# Swapping side chains in a minibinder against an XRE family regulator

The target was an XRE family transcriptional regulator from Pseudomonadota.

Target sequence: MSPVSELQQCPQGNPSARSLLAKNLIRLRKGKKWSQEDLALECGLHRTFVAHVERQARNISIDNIERLATAFGVPVHVLLTPQGNRTVTS

Starting binder: SNAAYFRIARELFKLLKKYIPEITEKHFKAAWADMKSYLAFVKKGLGEEPDASDFAMAMLSFFAQNGIGDEDVLLSDEIFEEMKKRAEELMAQQ

The predicted pose of the binder on its target:
């Protein structure tokens, strides 16, 4: 019995930081048409580490999140900002 | 040690072969070389000791990156957790 407001309310709960990071890395990387290896080379990281983070299966330091943001030319907070789930006020 | 890491890699390859029977000893040799590169990155680049997830991820990532085997299998959370668990068992044996 849900009204049209479902379009204004994304799926429940706050996504985890690992999930937000993983989804943004995949989105931005694919937007640049980069493989995981391309991103890793740009950041000075290992491609397996990038794959690991995208699988949400590894901790990552703030400094390494900053390296990733720098590679995409975006502020760090962009890597942790939900995309496509916000329907109401943005 | 390198010998202990090699044994973990060998056992994870055997486990993965149950799901992707077409992988070969030539693939293992290449996967092992790649795993050593990743484990060195974990130790020197991150300043950490490799854990079971690092071994599981390195093995699966090698095959996924090279397009060897079914990607749905390689990206499966169930198979990752099974391989991580096997690596944990082997590391506990030292």
């Amino acid at each position: 019995m849900s009204p049209v407001s479902e379009l204004q309310q994304c799926p429940q709960g706050n996504p985890s930081a690992r999930s937000l990071l993983a989804k943004n890395l995949i989105r931005l990387r694919k937007g640049k048409k980069w493989s995981q290896e391309d991103l890793a080379l740009e950041c000075g990281l290992h491609r397996t580490f990038v794959a690991h983070v995208e699988r949400q299966a590894r901790n990552i330091s703030i400094d390494n999140i900053e390296r990733l943001a720098t590679a995409f030319g975006v502020p760090v907070h962009v890597l942790l900002t939900p995309q496509g789930n916000r329907t109401v006020t943005s | 040690s390198n010998a202990a890491y090699f044994r973990i890699a060998r056992e994870l390859f055997k486990l993965l072969k149950k799901y992707i029977p077409e992988i070969t000893e030539k693939h293992f040799k290449a996967a092992w070389a790649d795993m050593k590169s990743y484990l060195a990155f974990v130790k020197k680049g991150l300043g950490e000791e490799p854990d079971a997830s690092d071994f599981a991820m390195a093995m699966l990532s090698f095959f996924a990156q090279n397009g060897i085997g079914d990607e749905d299998v390689l990206l499966s959370d169930e198979i990752f957790e099974e391989m991580k668990k096997r690596a944990e068992e082997l590391m506990a044996q030292q």

Nothing was measured in a lab: the structures are predictions, and each effect was judged from how a model rated the interface.

## Helices 2 and 3 and the surface around target H52

Trial 1 swapped Y38P in binder helix 2, and the predicted effect was strongly negative. The tyrosine had rested against target H46, T48 and F49, with hydrogen bonds to target H52 and R58 and a backbone hydrogen bond to target H46. With proline, the binder could not be placed reliably. Proline lacks both the aromatic ring and the backbone NH that a helix needs, so the interface and the fold may both have suffered.

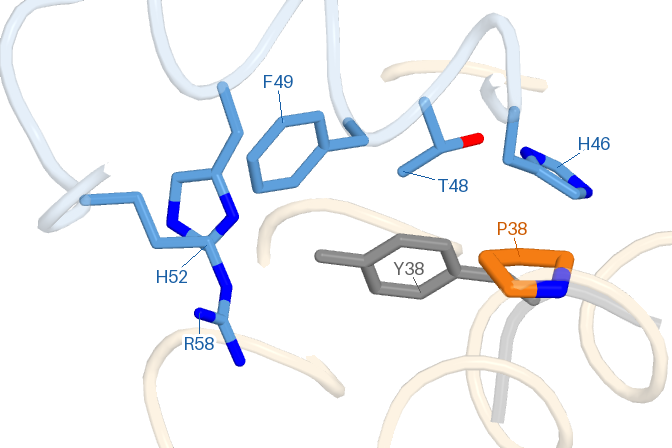
Y38P laid onto the parent's pose near target H46, T48, F49, H52 and R58, with the old side chain gray, the new one orange and target residues blue. Dashes in these pictures mark polar contacts in a single prediction; some don't hold up in repeat predictions, and the text doesn't count them.

Trial 2 combined M57G and Q65F in helix 3, also with a large negative predicted effect. Methionine had stretched across target A51, H52 and R55, whereas glycine only grazed H52. Phenylalanine lay against target R47 as glutamine had, and binder S53 gained a backbone hydrogen bond to target H52. Lost packing and glycine's poor helix propensity were plausible causes, though neither swap was tested alone.

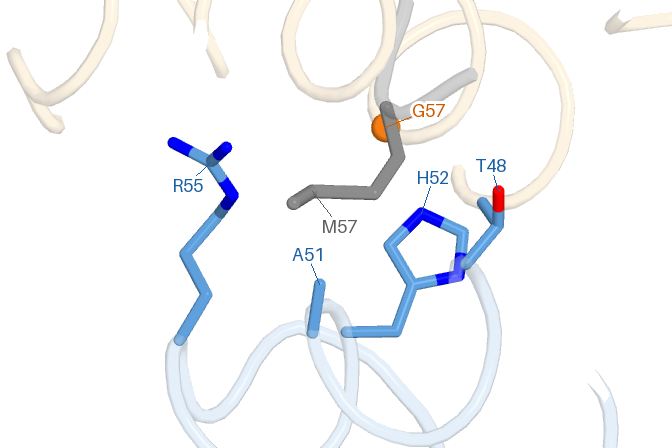
M57G beside target T48, A51, H52 and R55.

For M57T in trial 3, the predicted effect was negative. Threonine touched target H52 and hydrogen bonded to it, but no longer reached target A51 or R55. The new bond apparently could not make up for a shorter side chain.

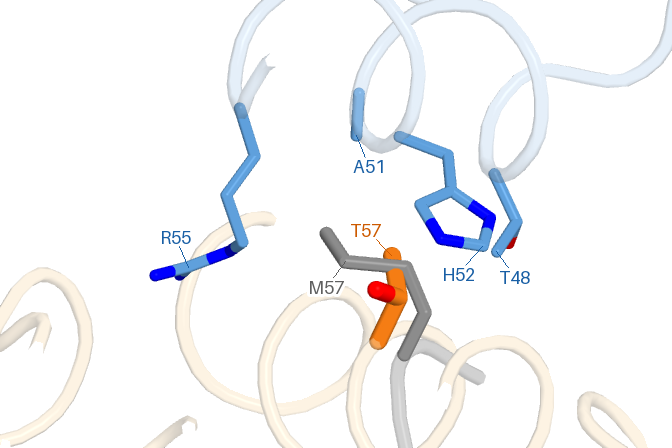
M57T with target T48, A51, H52 and R55.

Trial 4 paired D54E in helix 3 with L74V in helix 4, and the prediction came out negative. Glutamate kept aspartate's salt bridge to target R58. Valine made a backbone hydrogen bond to target R55, which leucine had only brushed, while binder F80 lost its packing against that arginine. This loss may have mattered, but it could not be assigned to either swap.

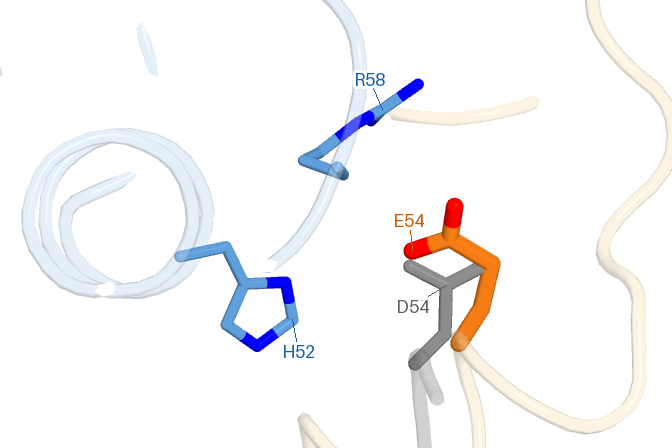
D54E near target H52 and R58.

Back in helix 2, trial 5 made F41L, whose predicted effect was strongly negative. Phenylalanine had nestled against target L45, H46 and F49, and the leucine variant gave no trustworthy binding pose. Both side chains are hydrophobic, so this patch probably needed the size or flat shape of the ring.

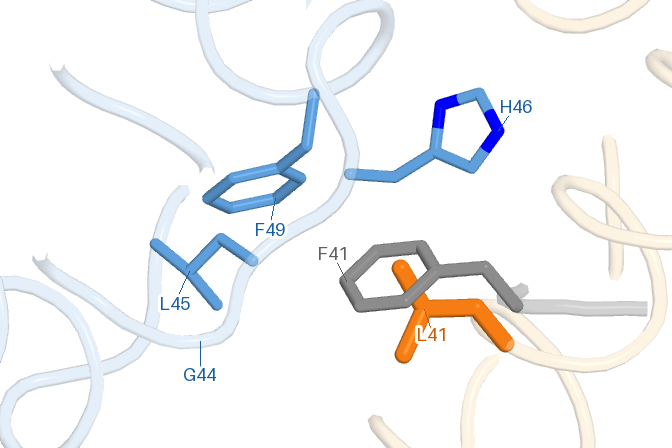
F41L next to target G44, L45, H46 and F49.

## The contacts with target R47 and R55

Trial 6 brought Q65N in helix 3 together with L75Q in helix 4, and the predicted effect was positive. Asparagine leaned on target R47 as glutamine had, and binder position 75 kept its backbone hydrogen bond to target R55. These contacts did not explain the gain or show which swap supplied it. Both were carried into the parent sequence, the running best against which each new trial was judged.

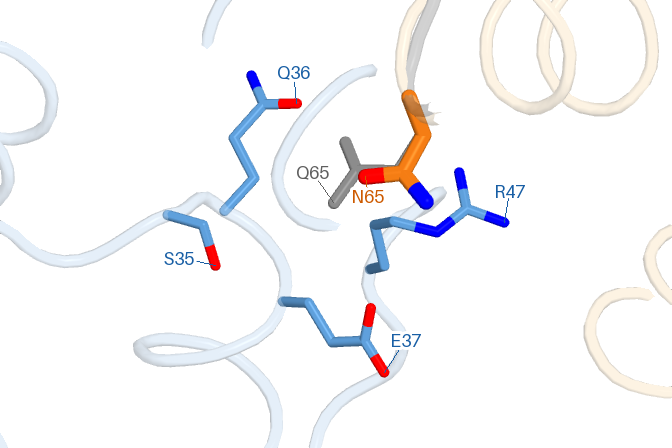
Q65N near target S35, Q36, E37 and R47.

A negative predicted effect followed in trial 7, from L74S in helix 4 plus D77L in helix 5. In this parent, binder L74 made a backbone hydrogen bond to target R55, and serine preserved it. Binder D77 had only skimmed that arginine, and leucine found no lasting contact. Binder Q75 and S76 also lost their backbone hydrogen bonds to target R55, suggesting that the pair of swaps had shifted this stretch of chain.

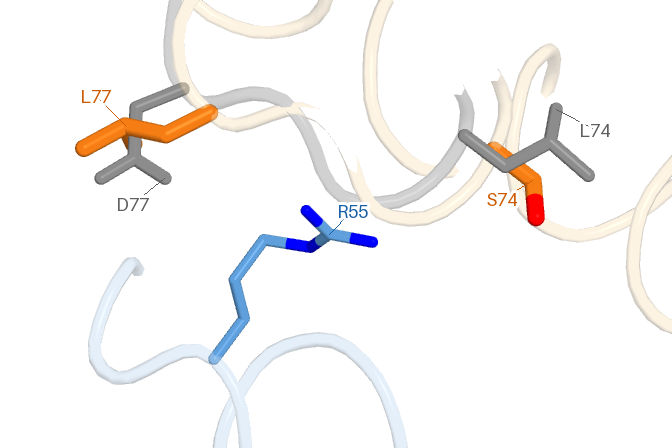
L74S and D77L with target R55.

## The end of helix 2

Trial 8 was L46P, and its predicted effect was heavily negative. Leucine had sat against target F49, while proline held no consistent contact, and binder S76 lost its backbone hydrogen bond to target R55. Besides removing hydrophobic packing, proline may have distorted the end of the helix.

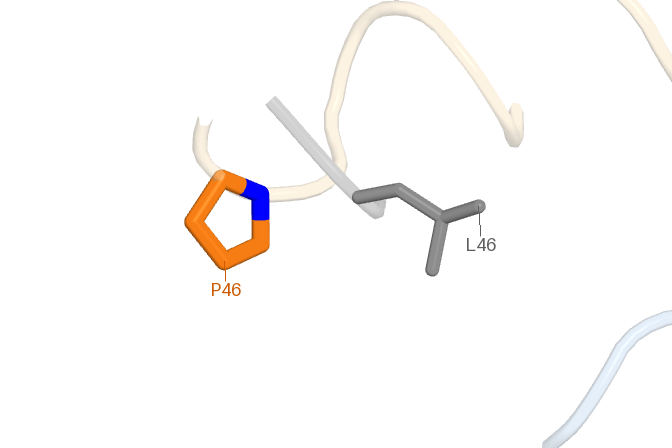
L46P with the old binder laid onto the new pose and no target residue close enough to draw.

One residue earlier, G45Q in trial 9 had a positive predicted effect. Glycine had made no stable contact, whereas glutamine hydrogen bonded to the backbone of target G44. A long polar side chain can span a gap to an exposed peptide group, and glutamine also favors a helix more than glycine does. Either feature could have helped, and G45Q joined the parent sequence.

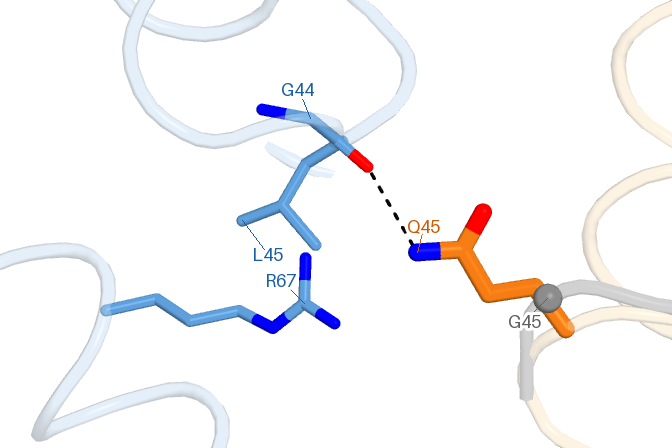
G45Q beside target G44, L45 and R67.

## Helix 3 opposite target R55 and R58

In trial 10, M57E moved the prediction in a positive direction. Like methionine in this parent, glutamate lay along target T48, A51, H52 and R55, but it added a salt bridge to that arginine. Binder D54 also gained a hydrogen bond to target H52. The likely explanation was that glutamate's methylene groups preserved the packing while its carboxylate met an opposite charge. The parent sequence took up M57E.

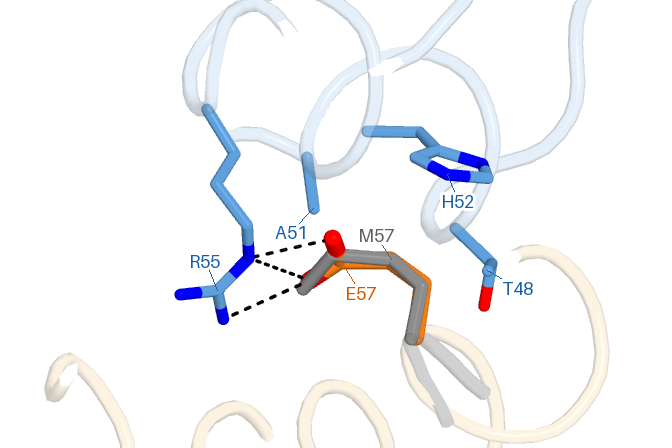
M57E among target T48, A51, H52 and R55.

D54W and E57L came together in trial 11, with a strongly negative predicted effect. Binder D54 had hydrogen bonded to target H52 and paired with target R58, while binder E57 had paired with target R55. The variant had no dependable pose. Replacing both acids with hydrophobic residues probably left the arginines poorly matched, and tryptophan's bulk may have added to the trouble.

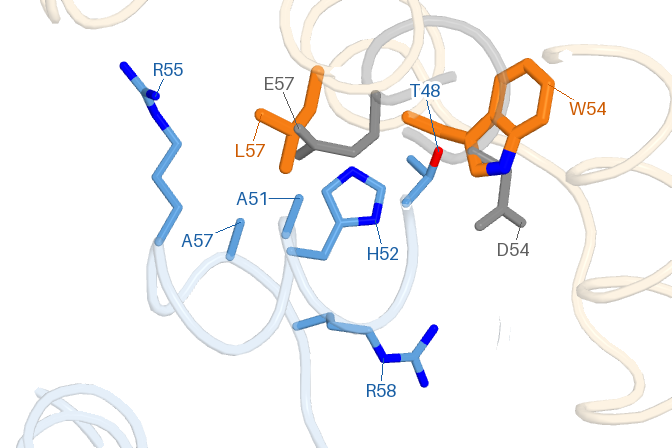
E57L and D54W with target T48, A51, H52, R55, A57 and R58.

Trial 12 restored starting residues through E57M and N65Q, and the predicted effect was negative. Methionine covered the same target residues as glutamate but gave up the salt bridge to target R55. Glutamine retained asparagine's packing on target R47 and its hydrogen bond to target E37, and binder S76 gained a backbone hydrogen bond to target R55. Read alongside trial 10, this pointed to the missing charge, although N65Q may have contributed.

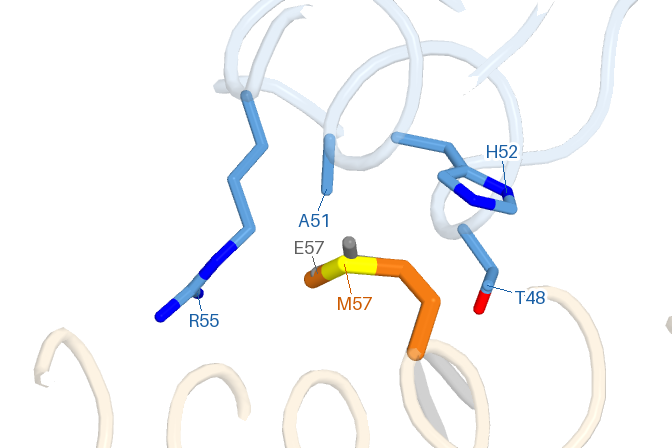
E57M beside target T48, A51, H52 and R55.

The charge reversal E57R, in trial 13, was negative in the prediction too. Arginine still lay across target T48, A51, H52 and R55, but put a positive charge next to R55 where the salt bridge had been. Binder Y38 lost its hydrogen bond to target R58, and target R55 lost its backbone hydrogen bond with binder L74 and its packing with binder F80. Repulsion may thus have unsettled the neighboring contacts.

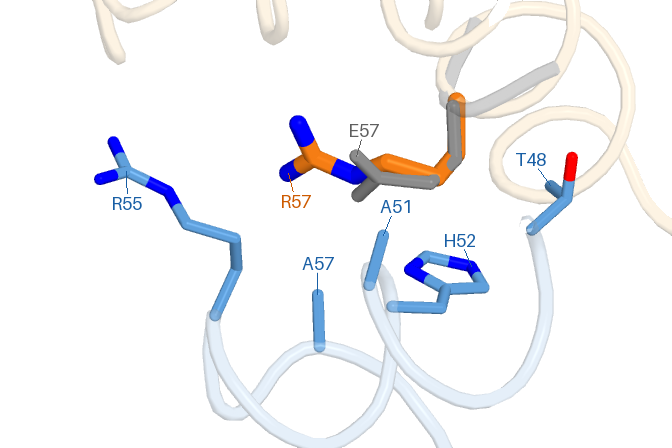
E57R near target T48, A51, H52, R55 and A57.

When trial 14 combined D54P with E57R, the negative predicted effect was large. The swaps removed the acids that had paired with target R58 and R55, and no convincing complex emerged. Since E57R alone had cost less, proline seemed to add damage of its own, by disturbing helix 3, removing aspartate's contacts with target H52 and R58, or both.

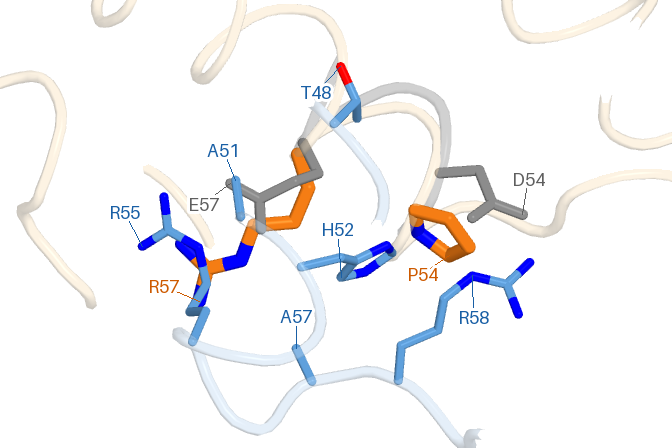
E57R and D54P laid onto the parent's pose, with target T48, A51, H52, R55, A57 and R58.

## Helices 1 and 4

Trial 15 made K14N in helix 1, and the predicted effect was neutral. Neither lysine nor asparagine kept up any contact with the target, which probably explained the indifference. The parent sequence stayed as it was.

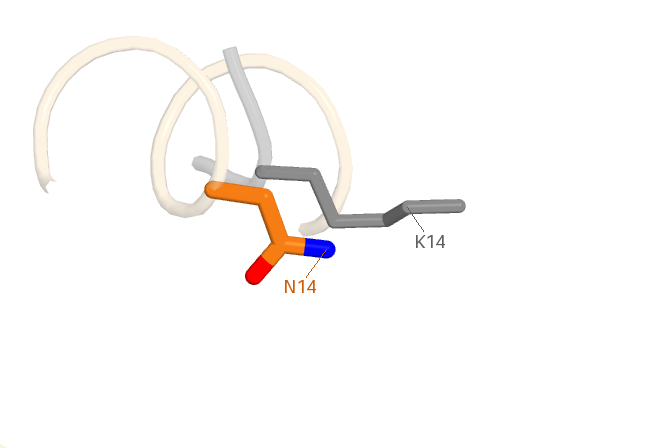
K14N, with no target residue near enough to show.

L74Y in trial 16 likewise left the prediction essentially unchanged and was not kept. Tyrosine maintained the backbone hydrogen bond to target R55, although binder Q75 lost its own. A bond made through the main chain can survive a change of side chain, as this one also had with serine.

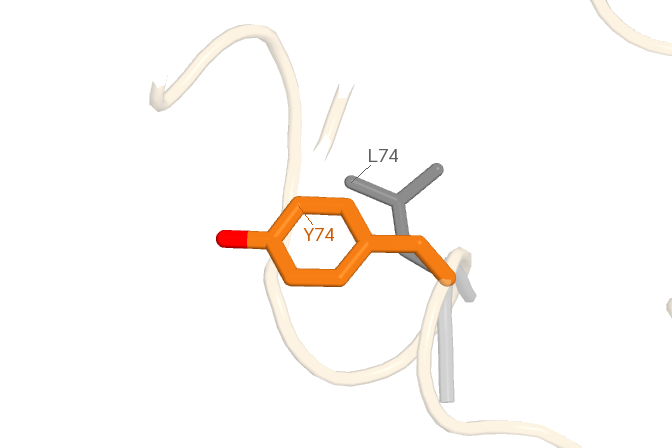
L74Y, with no target residue within drawing distance.

## Around target E37, R47 and T48

For trial 17, S61Y in helix 3, the predicted effect was negative. Serine had hydrogen bonded to target R47 and T48 and fitted against T48. Tyrosine spread over target R47, T48 and A51 but made neither bond. Binder N65 lost its hydrogen bond to target E37 and its packing on target R47, and binder L74 lost its backbone hydrogen bond to target R55. The ring was probably too large for a spot where the chains approached closely.

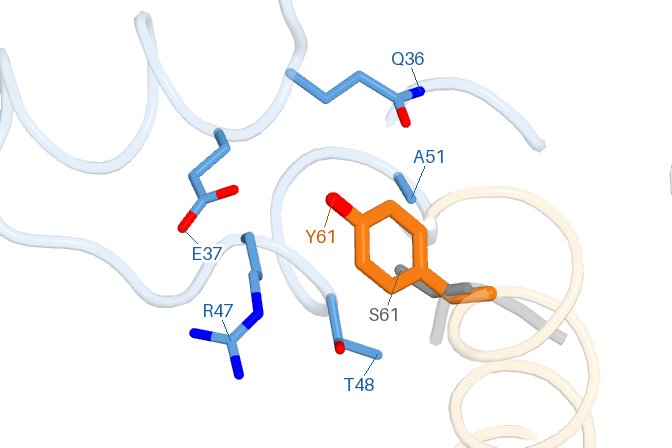
S61Y beside target Q36, E37, R47, T48 and A51.

A turn further along the helix, N65Y in trial 18 had no clear predicted effect. Asparagine had hydrogen bonded to target E37 and touched target R47, while tyrosine rested against both without the bond. Added packing may have offset the loss, and the parent sequence retained N65.

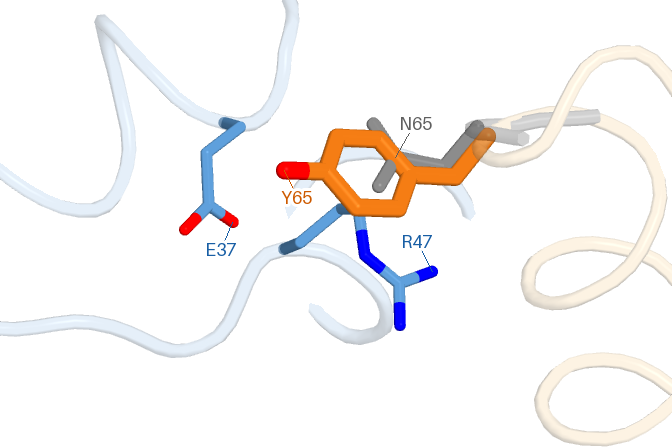
N65Y with target E37 and R47.

Trial 19 lengthened an acid in helix 2 with D34E, for a neutral predicted effect. Both acids formed a salt bridge with target R47, whose flexible side chain could presumably accommodate either. Binder S53 gained a hydrogen bond to the backbone of target A57, while target T48 lost its packing with binder E57 and S61 and its hydrogen bond to the serine. The swap was not carried forward.

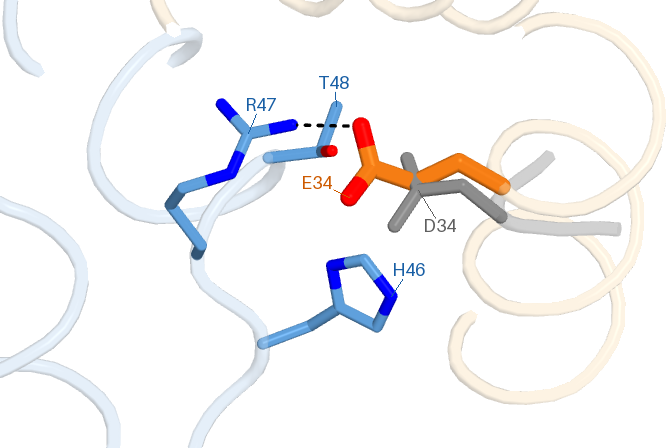
D34E near target H46, R47 and T48.

## The whole interface

The best design was the parent sequence established in trial 10, carrying G45Q, M57E, Q65N and L75Q. Relative to the start, their combined predicted effect was strongly positive, and the interface was modelled with confidence.

Final binder: SNAAYFRIARELFKLLKKYIPEITEKHFKAAWADMKSYLAFVKKQLGEEPDASDFAEAMLSFFANNGIGDEDVLQSDEIFEEMKKRAEELMAQQ

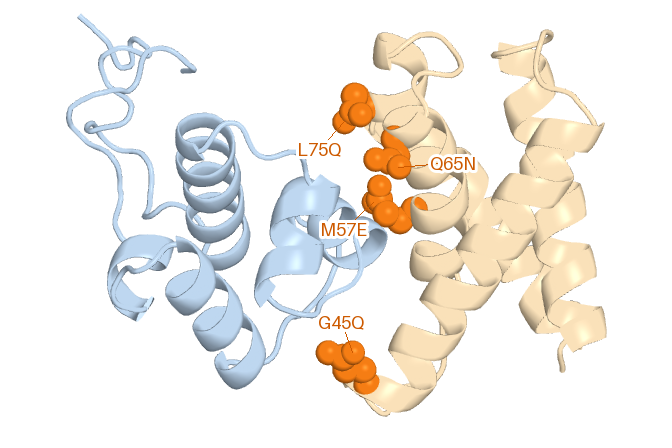
The final complex, with the target pale blue, the binder pale orange and side chains that differ from the start as orange spheres.

On binder helix 2, the predictions favored aromatic Y38 and F41 and hydrophobic L46 over the patch formed by target L45, H46, T48 and F49, with polar binder Q45 reaching the backbone of target G44. On helix 3 they favored acids facing arginines: binder D54 opposite target R58, and binder E57, long enough to pack as well as pair, opposite target R55. Small, polar serine suited binder position 61.

Binder position 34 accepted either acid against target R47, position 65 accepted asparagine or tyrosine, and position 74 accepted leucine or tyrosine. Binder N65 and Q75 were favored as a pair. Binder S37, E48, S53, D77 and F80 completed the modelled interface, but none was swapped alone.

The predictions argued against proline at binder positions 38, 46 and 54, leucine in place of the ring at 41, a short or positively charged side chain at 57, tyrosine's bulk at 61, and removing the acids at 54 and 57 together.